The target was the Ig-like domain of leucine-rich repeat and fibronectin type III domain-containing protein 1-like protein, from Danio rerio.

Target sequence: PPVITRKSPKTFAMEGQPTSLKCKANGDPDPDVHWISPEGRLIANTSRTLSFSNGSLEINITSLKDTGIFTCIASNAAGESTGTVELVVS

Starting antibody Fv: VH: QVQLVQSGAEVKKPGSSVKVSCKSSGGGIQDYAYSWVRQAPGQGLDWMGGILHGLGLRAYAQKFQGRVTISADIFSNTAYMELNSLTSEDTAVYFCARVLFTRGGYAMAVWGQGTTVTVSS VL: QSALTQPPAVSGTPGQRVTISCSGSDSNIGSNGVNWYQQFPGTAPKLLIYSNNQRPSVVPDRFSGSKSGTSASLAISGLQSEDEAEYYCAALDSNSKSEVFGGGTQLTVL

Folding the sequences together gives this model.
Amino acid sequence: PPVITRKSPKTFAMEGQPTSLKCKANGDPDPDVHWISPEGRLIANTSRTLSFSNGSLEINITSLKDTGIFTCIASNAAGESTGTVELVVS
Amino acid sequence: QVQLVQSGAEVKKPGSSVKVSCKSSGGGIQDYAYSWVRQAPGQGLDWMGGILHGLGLRAYAQKFQGRVTISADIFSNTAYMELNSLTSEDTAVYFCARVLFTRGGYAMAVWGQGTTVTVSS
Amino acid sequence: QSALTQPPAVSGTPGQRVTISCSGSDSNIGSNGVNWYQQFPGTAPKLLIYSNNQRPSVVPDRFSGSKSGTSASLAISGLQSEDEAEYYCAALDSNSKSEVFGGGTQLTVL
């Protein structure tokens, strides 16, 4: 099953600026990493938010509403693992 | 405010199956995780399993493994729980709930109204 | 028998502070966050506290939670008659990979 090996510490960001959150996982097979918003919604790729297979979440224009706990989920056929990353936007 | 609306009460015979539905008013059933929890008369809460449909993830409590199937339908925006081989011990109120992921686990943040299933001959 | 142990009943008088205890093990409360649910008769549970001490915005601040080791506590200050309900603690159990609940505590407001 996947193991999350590194993730972003509590992150501070400015409204209107880009922000990047990271969540790295190891596993066999290599896990896929996905992100859940503070409201609990699976984050889809849009012009504003991009989730990459390397575990990066890029928020191109950060909003005050992005403040909260993001969850990364690493999964493969053997199982899943989760981690949390706090983002504070000012 | 999102609401979870469950199907109506059911009376079932031992050995049969029941399938309870849970429709989300907010749409996007595939984007959120959902749990199923039951409560036998006069007893506490018993977690059955859950689903995060958008990632193809399902989990079942060991007590129900092999008898329960949890699924979702994007078109109708509805999650389902099917329990097979019913006995009188399966008489309970069955709840669905939308999950909030938290530090160190998850919590059931929004609950359906519950579906009473009575198993009797 | 419930994986988490709660007293079956507690009582208090309006305006006072009551606590409800919840005892678990290293694999659940010791390793994972504690949630609390409030349930009135004939209704669905409602999330009251999550991650040991976090409160949803709709929940009054007179409800609070804490955790020490493998034990957790829900405190209700300024007790009101509408707080009379059943209260459940819950946590993920890392061994069973399942959410586990306490047996429930009936709060009576005298």

All structures, and every gain, loss or retention of binding, were computed rather than measured.

The first round changed H:tyrosine 32 to aspartate, H:leucine 55 to alanine and H:arginine 98 to asparagine (H: and L: mark the binder's heavy and light chains, each numbered sequentially). H:Tyr32 had rested on the target's Gly40 and Arg41, and H:Leu55 on its His34, Leu42 and Ile73, while H:Arg98 had no lasting contact. Introduced into the binder, the mutations gave a predicted affinity that was severely compromised, and the starting sequence remained the working design. No reliable binding arrangement emerged. Lost packing at two sites was a plausible cause, although the three effects could not be separated.

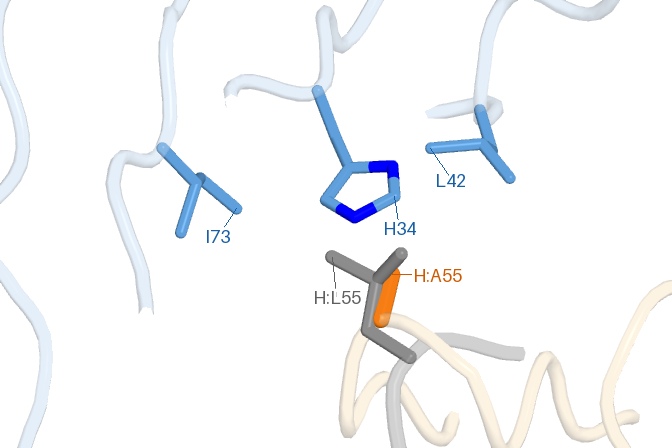
H:leucine 55 to alanine, with the old side chain gray, the new one orange and the target's His34, Leu42 and Ile73 blue. These views use one predicted model apiece and draw its polar contacts as dashes; the description keeps to bonds found in a majority of the models.

The second round changed H:leucine 55 to isoleucine and H:phenylalanine 101 to tyrosine. The leucine, in CDR-H2, shared the target's Ile73 with the phenylalanine, in CDR-H3, which also lay against the target's Ile36 and Thr71. The model suggested that the pair left affinity higher than before, and this became the working design. Both new residues kept their predecessors' partners. Isoleucine's branching may have fitted the largely nonpolar patch better, or tyrosine's hydroxyl may have suited the surroundings of a threonine, but neither mutation could be credited alone.

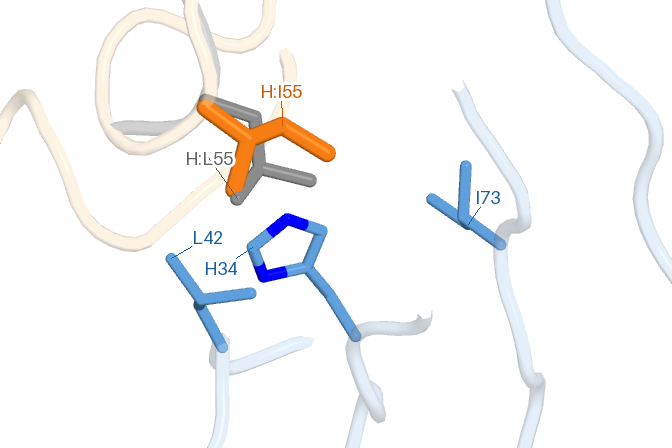
H:leucine 55 to isoleucine, beside the target's His34, Leu42 and Ile73.

The third round changed H:isoleucine 55 to serine, at its contact with the target's His34, Leu42 and Ile73. What this produced was far weaker predicted binding, and the isoleucine stayed. The variant could not be placed on the target with confidence. A small polar side chain probably could not bury the target's leucine and isoleucine as a larger hydrocarbon did.

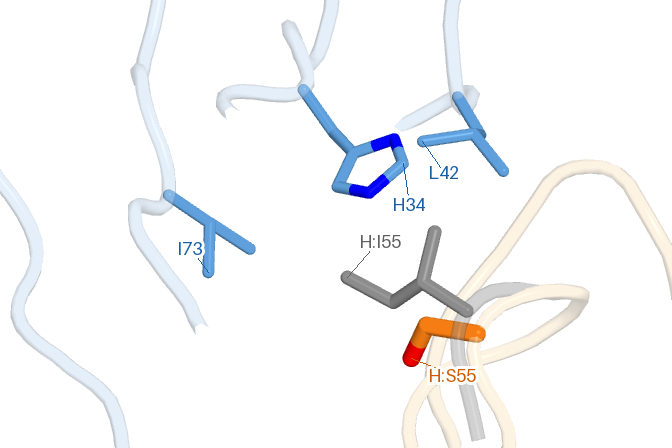
H:isoleucine 55 to serine, laid onto the earlier design's pose, with the target's His34, Leu42 and Ile73.

The fourth round combined H:tyrosine 32 to histidine, H:tyrosine 101 to glutamine and H:arginine 103 to phenylalanine. H:Tyr32 had met the target's loop at Gly40 and Arg41, H:Tyr101 its strands at Ile36, Thr71 and Ile73, and H:Arg103 had formed a salt bridge with its Glu86. Together the mutations gave a computed affinity that was greatly reduced, and none was kept. The complex had no dependable geometry, perhaps because two broad rings had given way to smaller polar groups.

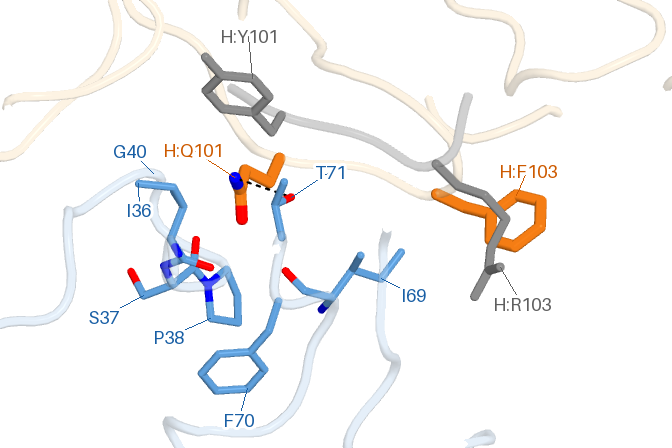
H:tyrosine 101 to glutamine and H:arginine 103 to phenylalanine, near target residues including Ile36, Pro38, Ile69 and Thr71.

The fifth round changed H:tyrosine 32 to aspartate and H:arginine 103 to leucine, replacing the ring on the target's Gly40 and Arg41 and the charge paired with its Glu86. The model suggested that this left affinity far lower than before, so the working design stood. No convincing pose was found. Although aspartate could in principle pair with the target's Arg41, both variants carrying it had fared poorly, hinting that this loop preferred a flat ring to an additional charge.

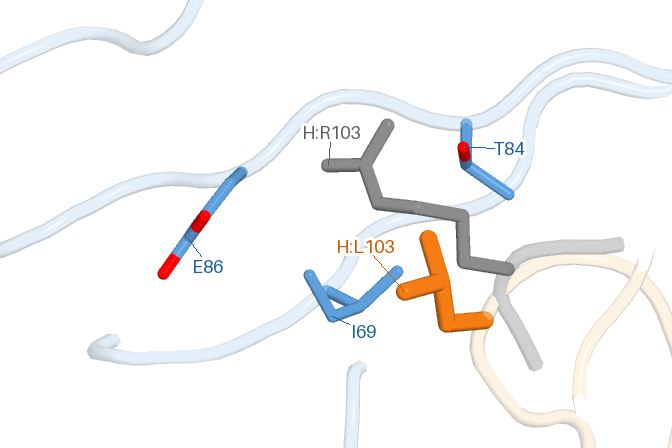
H:arginine 103 to leucine, with the target's Ile69, Thr84 and Glu86.

The sixth round changed H:tyrosine 32 to glycine, H:leucine 100 to glycine and H:arginine 103 to asparagine. Besides the same ring contact and salt bridge, this involved a leucine that grazed the target's Pro38, Glu39 and Gly40. The result was much weaker modelled binding, and the set was discarded. How the variant would sit was unresolved. The glycines probably removed packing surface and may also have loosened CDR-H1 and CDR-H3.

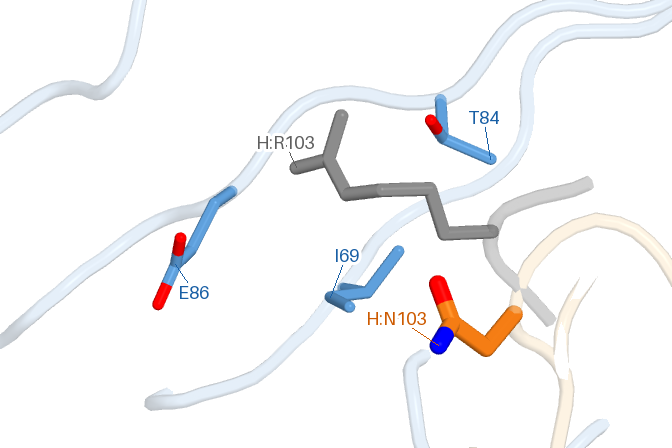
H:arginine 103 to asparagine, with the target's Ile69, Thr84 and Glu86.

The seventh round changed H:leucine 52 to phenylalanine and H:tyrosine 101 to tryptophan. The leucine had only brushed the target's Ile36 and Ile73, both of which the tyrosine covered. Introduced together, the larger rings gave a sharply lower predicted affinity and were not retained. Yet H:Phe52 now lay against the target's Ile36, Leu42 and Ile73, and H:Trp101 kept the tyrosine's partners. These contacts did not explain the loss, though two enlarged side chains may have crowded the same patch.

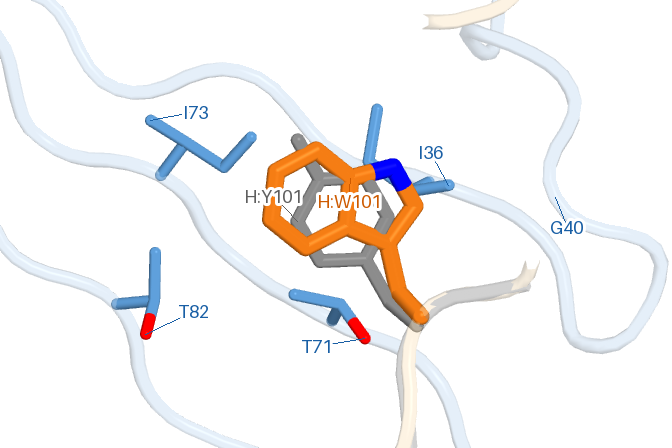
H:tyrosine 101 to tryptophan, with the target's Ile36, Gly40, Thr71, Ile73 and Thr82.

The eighth round changed H:isoleucine 55 to methionine, again opposite the target's His34, Leu42 and Ile73. The model suggested that this left affinity lower than before, and isoleucine was retained. Methionine reached the same residues and cost less than serine had. It presumably supplied the nonpolar character, but its flexible, unbranched chain may have been harder to hold in a close fit.

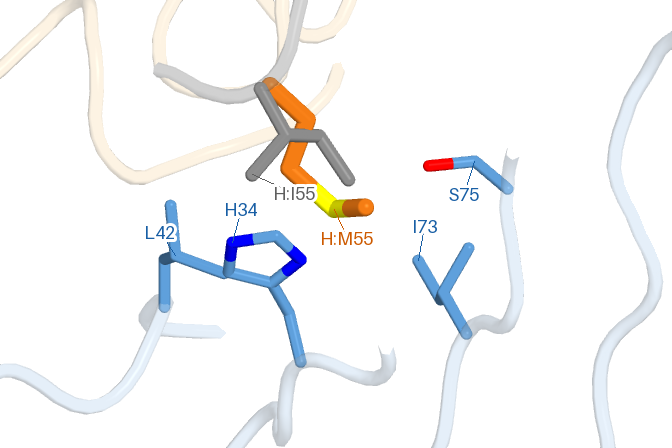
H:isoleucine 55 to methionine, with the target's His34, Leu42, Ile73 and Ser75.

The ninth round changed H:tyrosine 32 to alanine, H:glycine 54 to methionine and H:arginine 103 to alanine. The glycine had made glancing contact with the target's Leu42, while the tyrosine and arginine held its loop and Glu86 respectively. What the mutations produced was far weaker computed binding, and they were dropped. With no trustworthy complex to inspect, the loss of the H:Tyr32 ring was again a suspect, as was new bulk where CDR-H2 had carried no side chain.

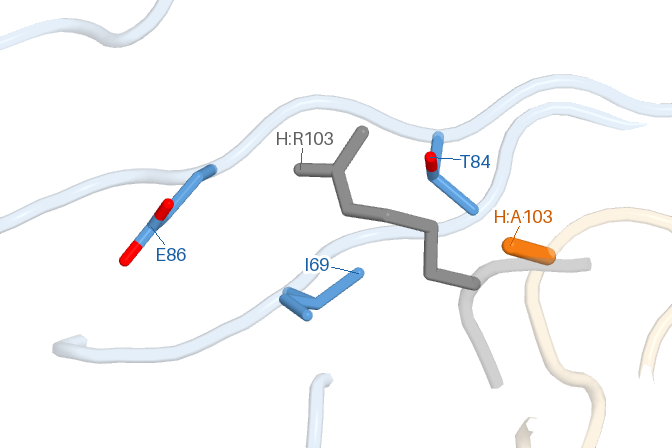
H:arginine 103 to alanine, with the target's Ile69, Thr84 and Glu86.

The tenth round changed only H:arginine 103 to lysine, at the salt bridge with the target's Glu86. In the binder, lysine gave a predicted affinity that was essentially conserved, and the working design kept its arginine. H:Lys103 made no salt bridge and merely skimmed the target's Thr84. The ion pair therefore seemed to contribute little, as is common where water competes for both charges.

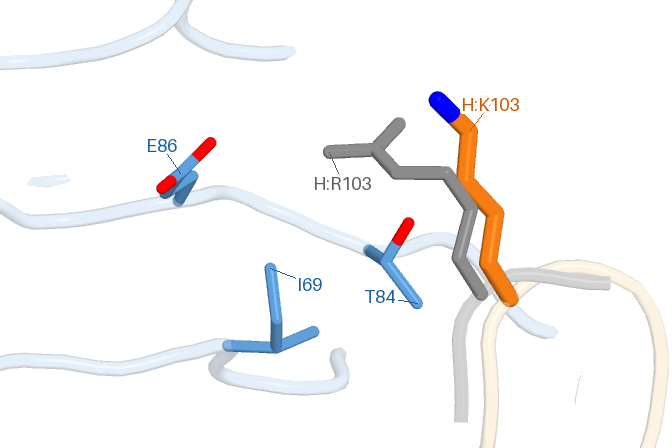
H:arginine 103 to lysine, with the target's Ile69, Thr84 and Glu86.

The eleventh round changed H:leucine 57 to phenylalanine, H:tyrosine 101 to phenylalanine and H:threonine 102 to serine. The leucine had leaned on the target's Glu80, the tyrosine on its Ile36, Thr71 and Ile73, and the threonine lightly on its Thr84. The model put affinity far lower than before, and the working design was unchanged. H:Phe57 kept its partner, but H:Phe101 lost the target's Ile36 and H:Ser102 had no persistent contact. Since phenylalanine had reached that isoleucine in the starting design, the combination may have shifted CDR-H3.

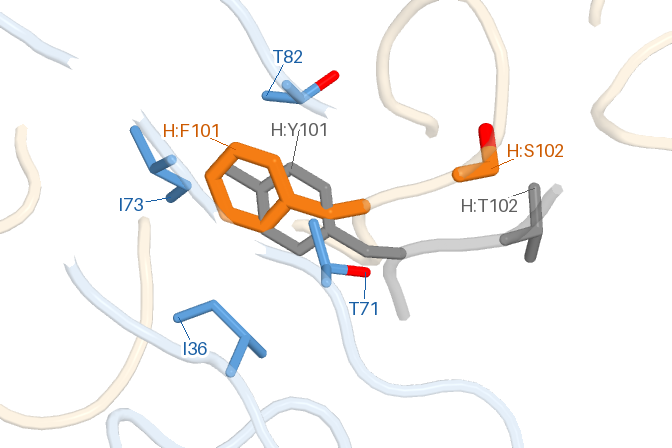
H:tyrosine 101 to phenylalanine and H:threonine 102 to serine, with the target's Ile36, Thr71, Ile73 and Thr82.

The twelfth round changed H:arginine 103 to proline, replacing the partner of the target's Glu86. What this produced was tighter predicted binding, and proline entered the working design. H:Pro103 settled against the target's Thr84. Its compact ring probably suited that strand surface and may have restrained CDR-H3 in a useful shape. Together with the lysine result, this argued that losing the salt bridge had not itself caused the earlier setbacks.

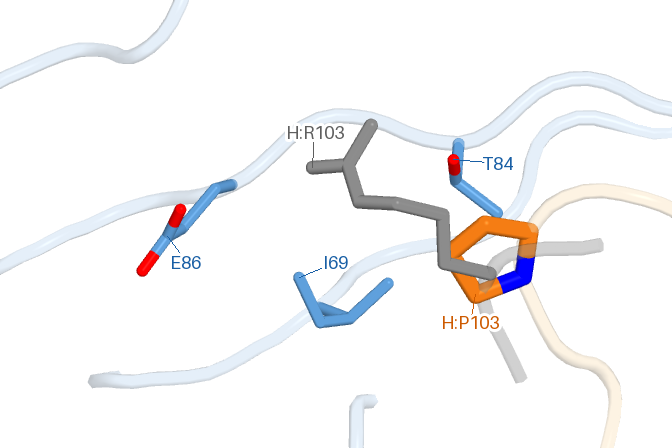
H:arginine 103 to proline, with the target's Ile69, Thr84 and Glu86.

The thirteenth round changed H:leucine 57 to phenylalanine alone, where leucine had rested on the target's Glu80. The mutation gave a modelled affinity that was compromised, and it was not kept. The ring met the same glutamate and gained no partner, so the contacts offered no clear reason. Extra bulk beside a carboxylate may have been unfavorable, both here and in the eleventh round.

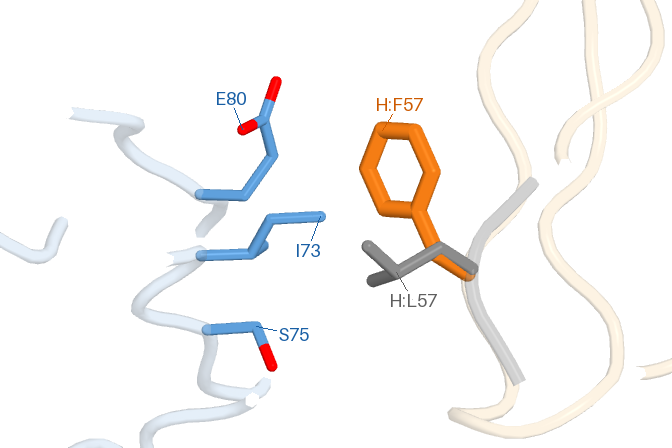
H:leucine 57 to phenylalanine, with the target's Ile73, Ser75 and Glu80.

The fourteenth round changed H:tyrosine 32 to phenylalanine, H:threonine 102 to valine and H:tyrosine 106 to lysine. H:Tyr32 had covered the target's Gly40 and Arg41, H:Thr102 had just reached its Thr84, and H:Tyr106 had no regular partner. The model suggested that the set left affinity higher than before, and all three joined the working design. Contacts were essentially unchanged and did not reveal which mutation helped. H:Phe32, unlike the earlier replacements there, preserved the benzene ring, suggesting that the ring mattered more than the hydroxyl.

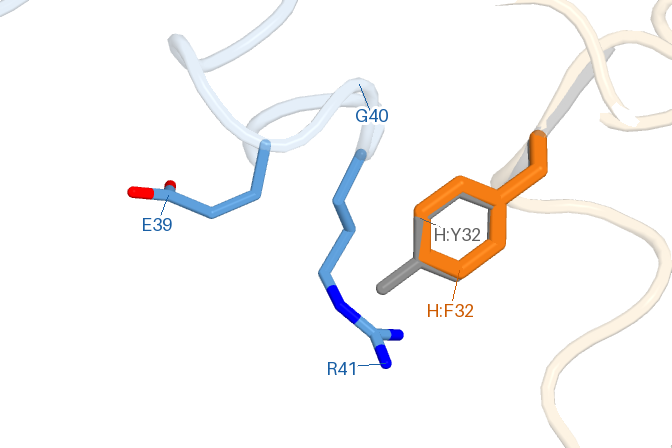
H:tyrosine 32 to phenylalanine, with the target's Glu39, Gly40 and Arg41.

The fifteenth round changed H:aspartate 31 to asparagine. This CDR-H1 aspartate had lain against the target's Arg41 in a salt bridge, and shared a backbone hydrogen bond with its Leu42. What the mutation produced was practically unaltered predicted binding, and aspartate stayed. H:Asn31 kept only the backbone bond, so this salt bridge also appeared dispensable.

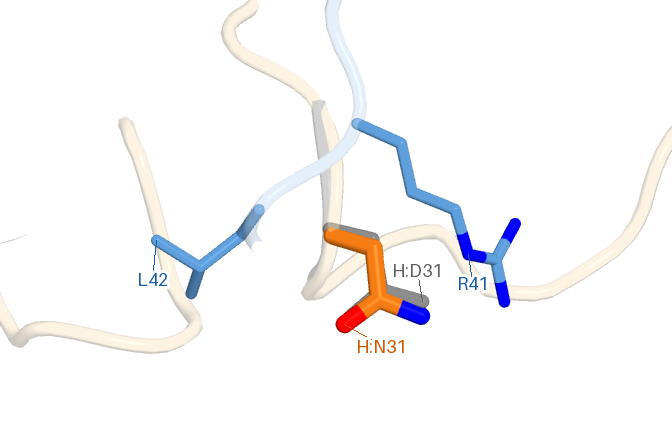
H:aspartate 31 to asparagine, with the target's Arg41 and Leu42.

The best design overall came from the fourteenth round: VH: QVQLVQSGAEVKKPGSSVKVSCKSSGGGIQDFAYSWVRQAPGQGLDWMGGILHGIGLRAYAQKFQGRVTISADIFSNTAYMELNSLTSEDTAVYFCARVLYVPGGKAMAVWGQGTTVTVSS VL: QSALTQPPAVSGTPGQRVTISCSGSDSNIGSNGVNWYQQFPGTAPKLLIYSNNQRPSVVPDRFSGSKSGTSASLAISGLQSEDEAEYYCAALDSNSKSEVFGGGTQLTVL

It differed from the start in carrying H:Phe32, H:Ile55, H:Tyr101, H:Val102, H:Pro103 and H:Lys106, and was predicted to bind far better. In its confidently modelled interface, H:Tyr101 also reached the target's Thr82, and H:Pro103 its Ile69.

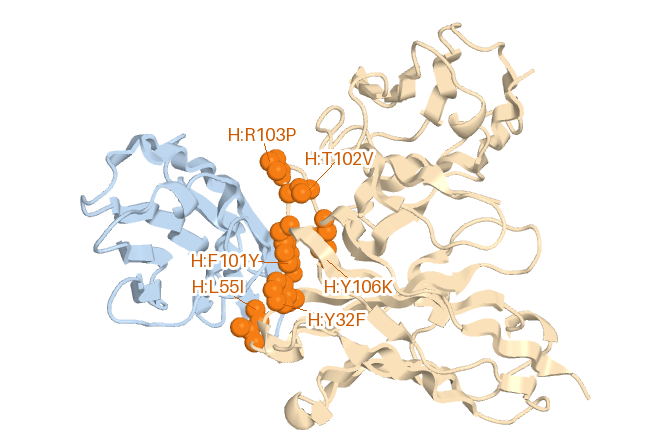
The final complex, with the target pale blue, the binder pale orange and the side chains that differ from the start as orange spheres.

Against this target, the predictions favored well-fitted heavy-chain packing over charge pairing. They preferred a branched aliphatic residue, H:Ile55, on the target's His34, Leu42 and Ile73, and a single aromatic ring, H:Tyr101, across its Ile36, Thr71, Ile73 and Thr82. Another ring, H:Phe32, suited the target's Gly40 and Arg41, and compact H:Pro103 suited its Ile69 and Thr84. The backbone bond to the target's Leu42 persisted with either aspartate or asparagine at H:31. The predictions disfavored serine or methionine at H:55 and phenylalanine at H:57. On the less certain evidence of combined mutations, they also argued against smaller replacements for the rings at H:32 and H:101, and against enlarging H:52 and H:101 together.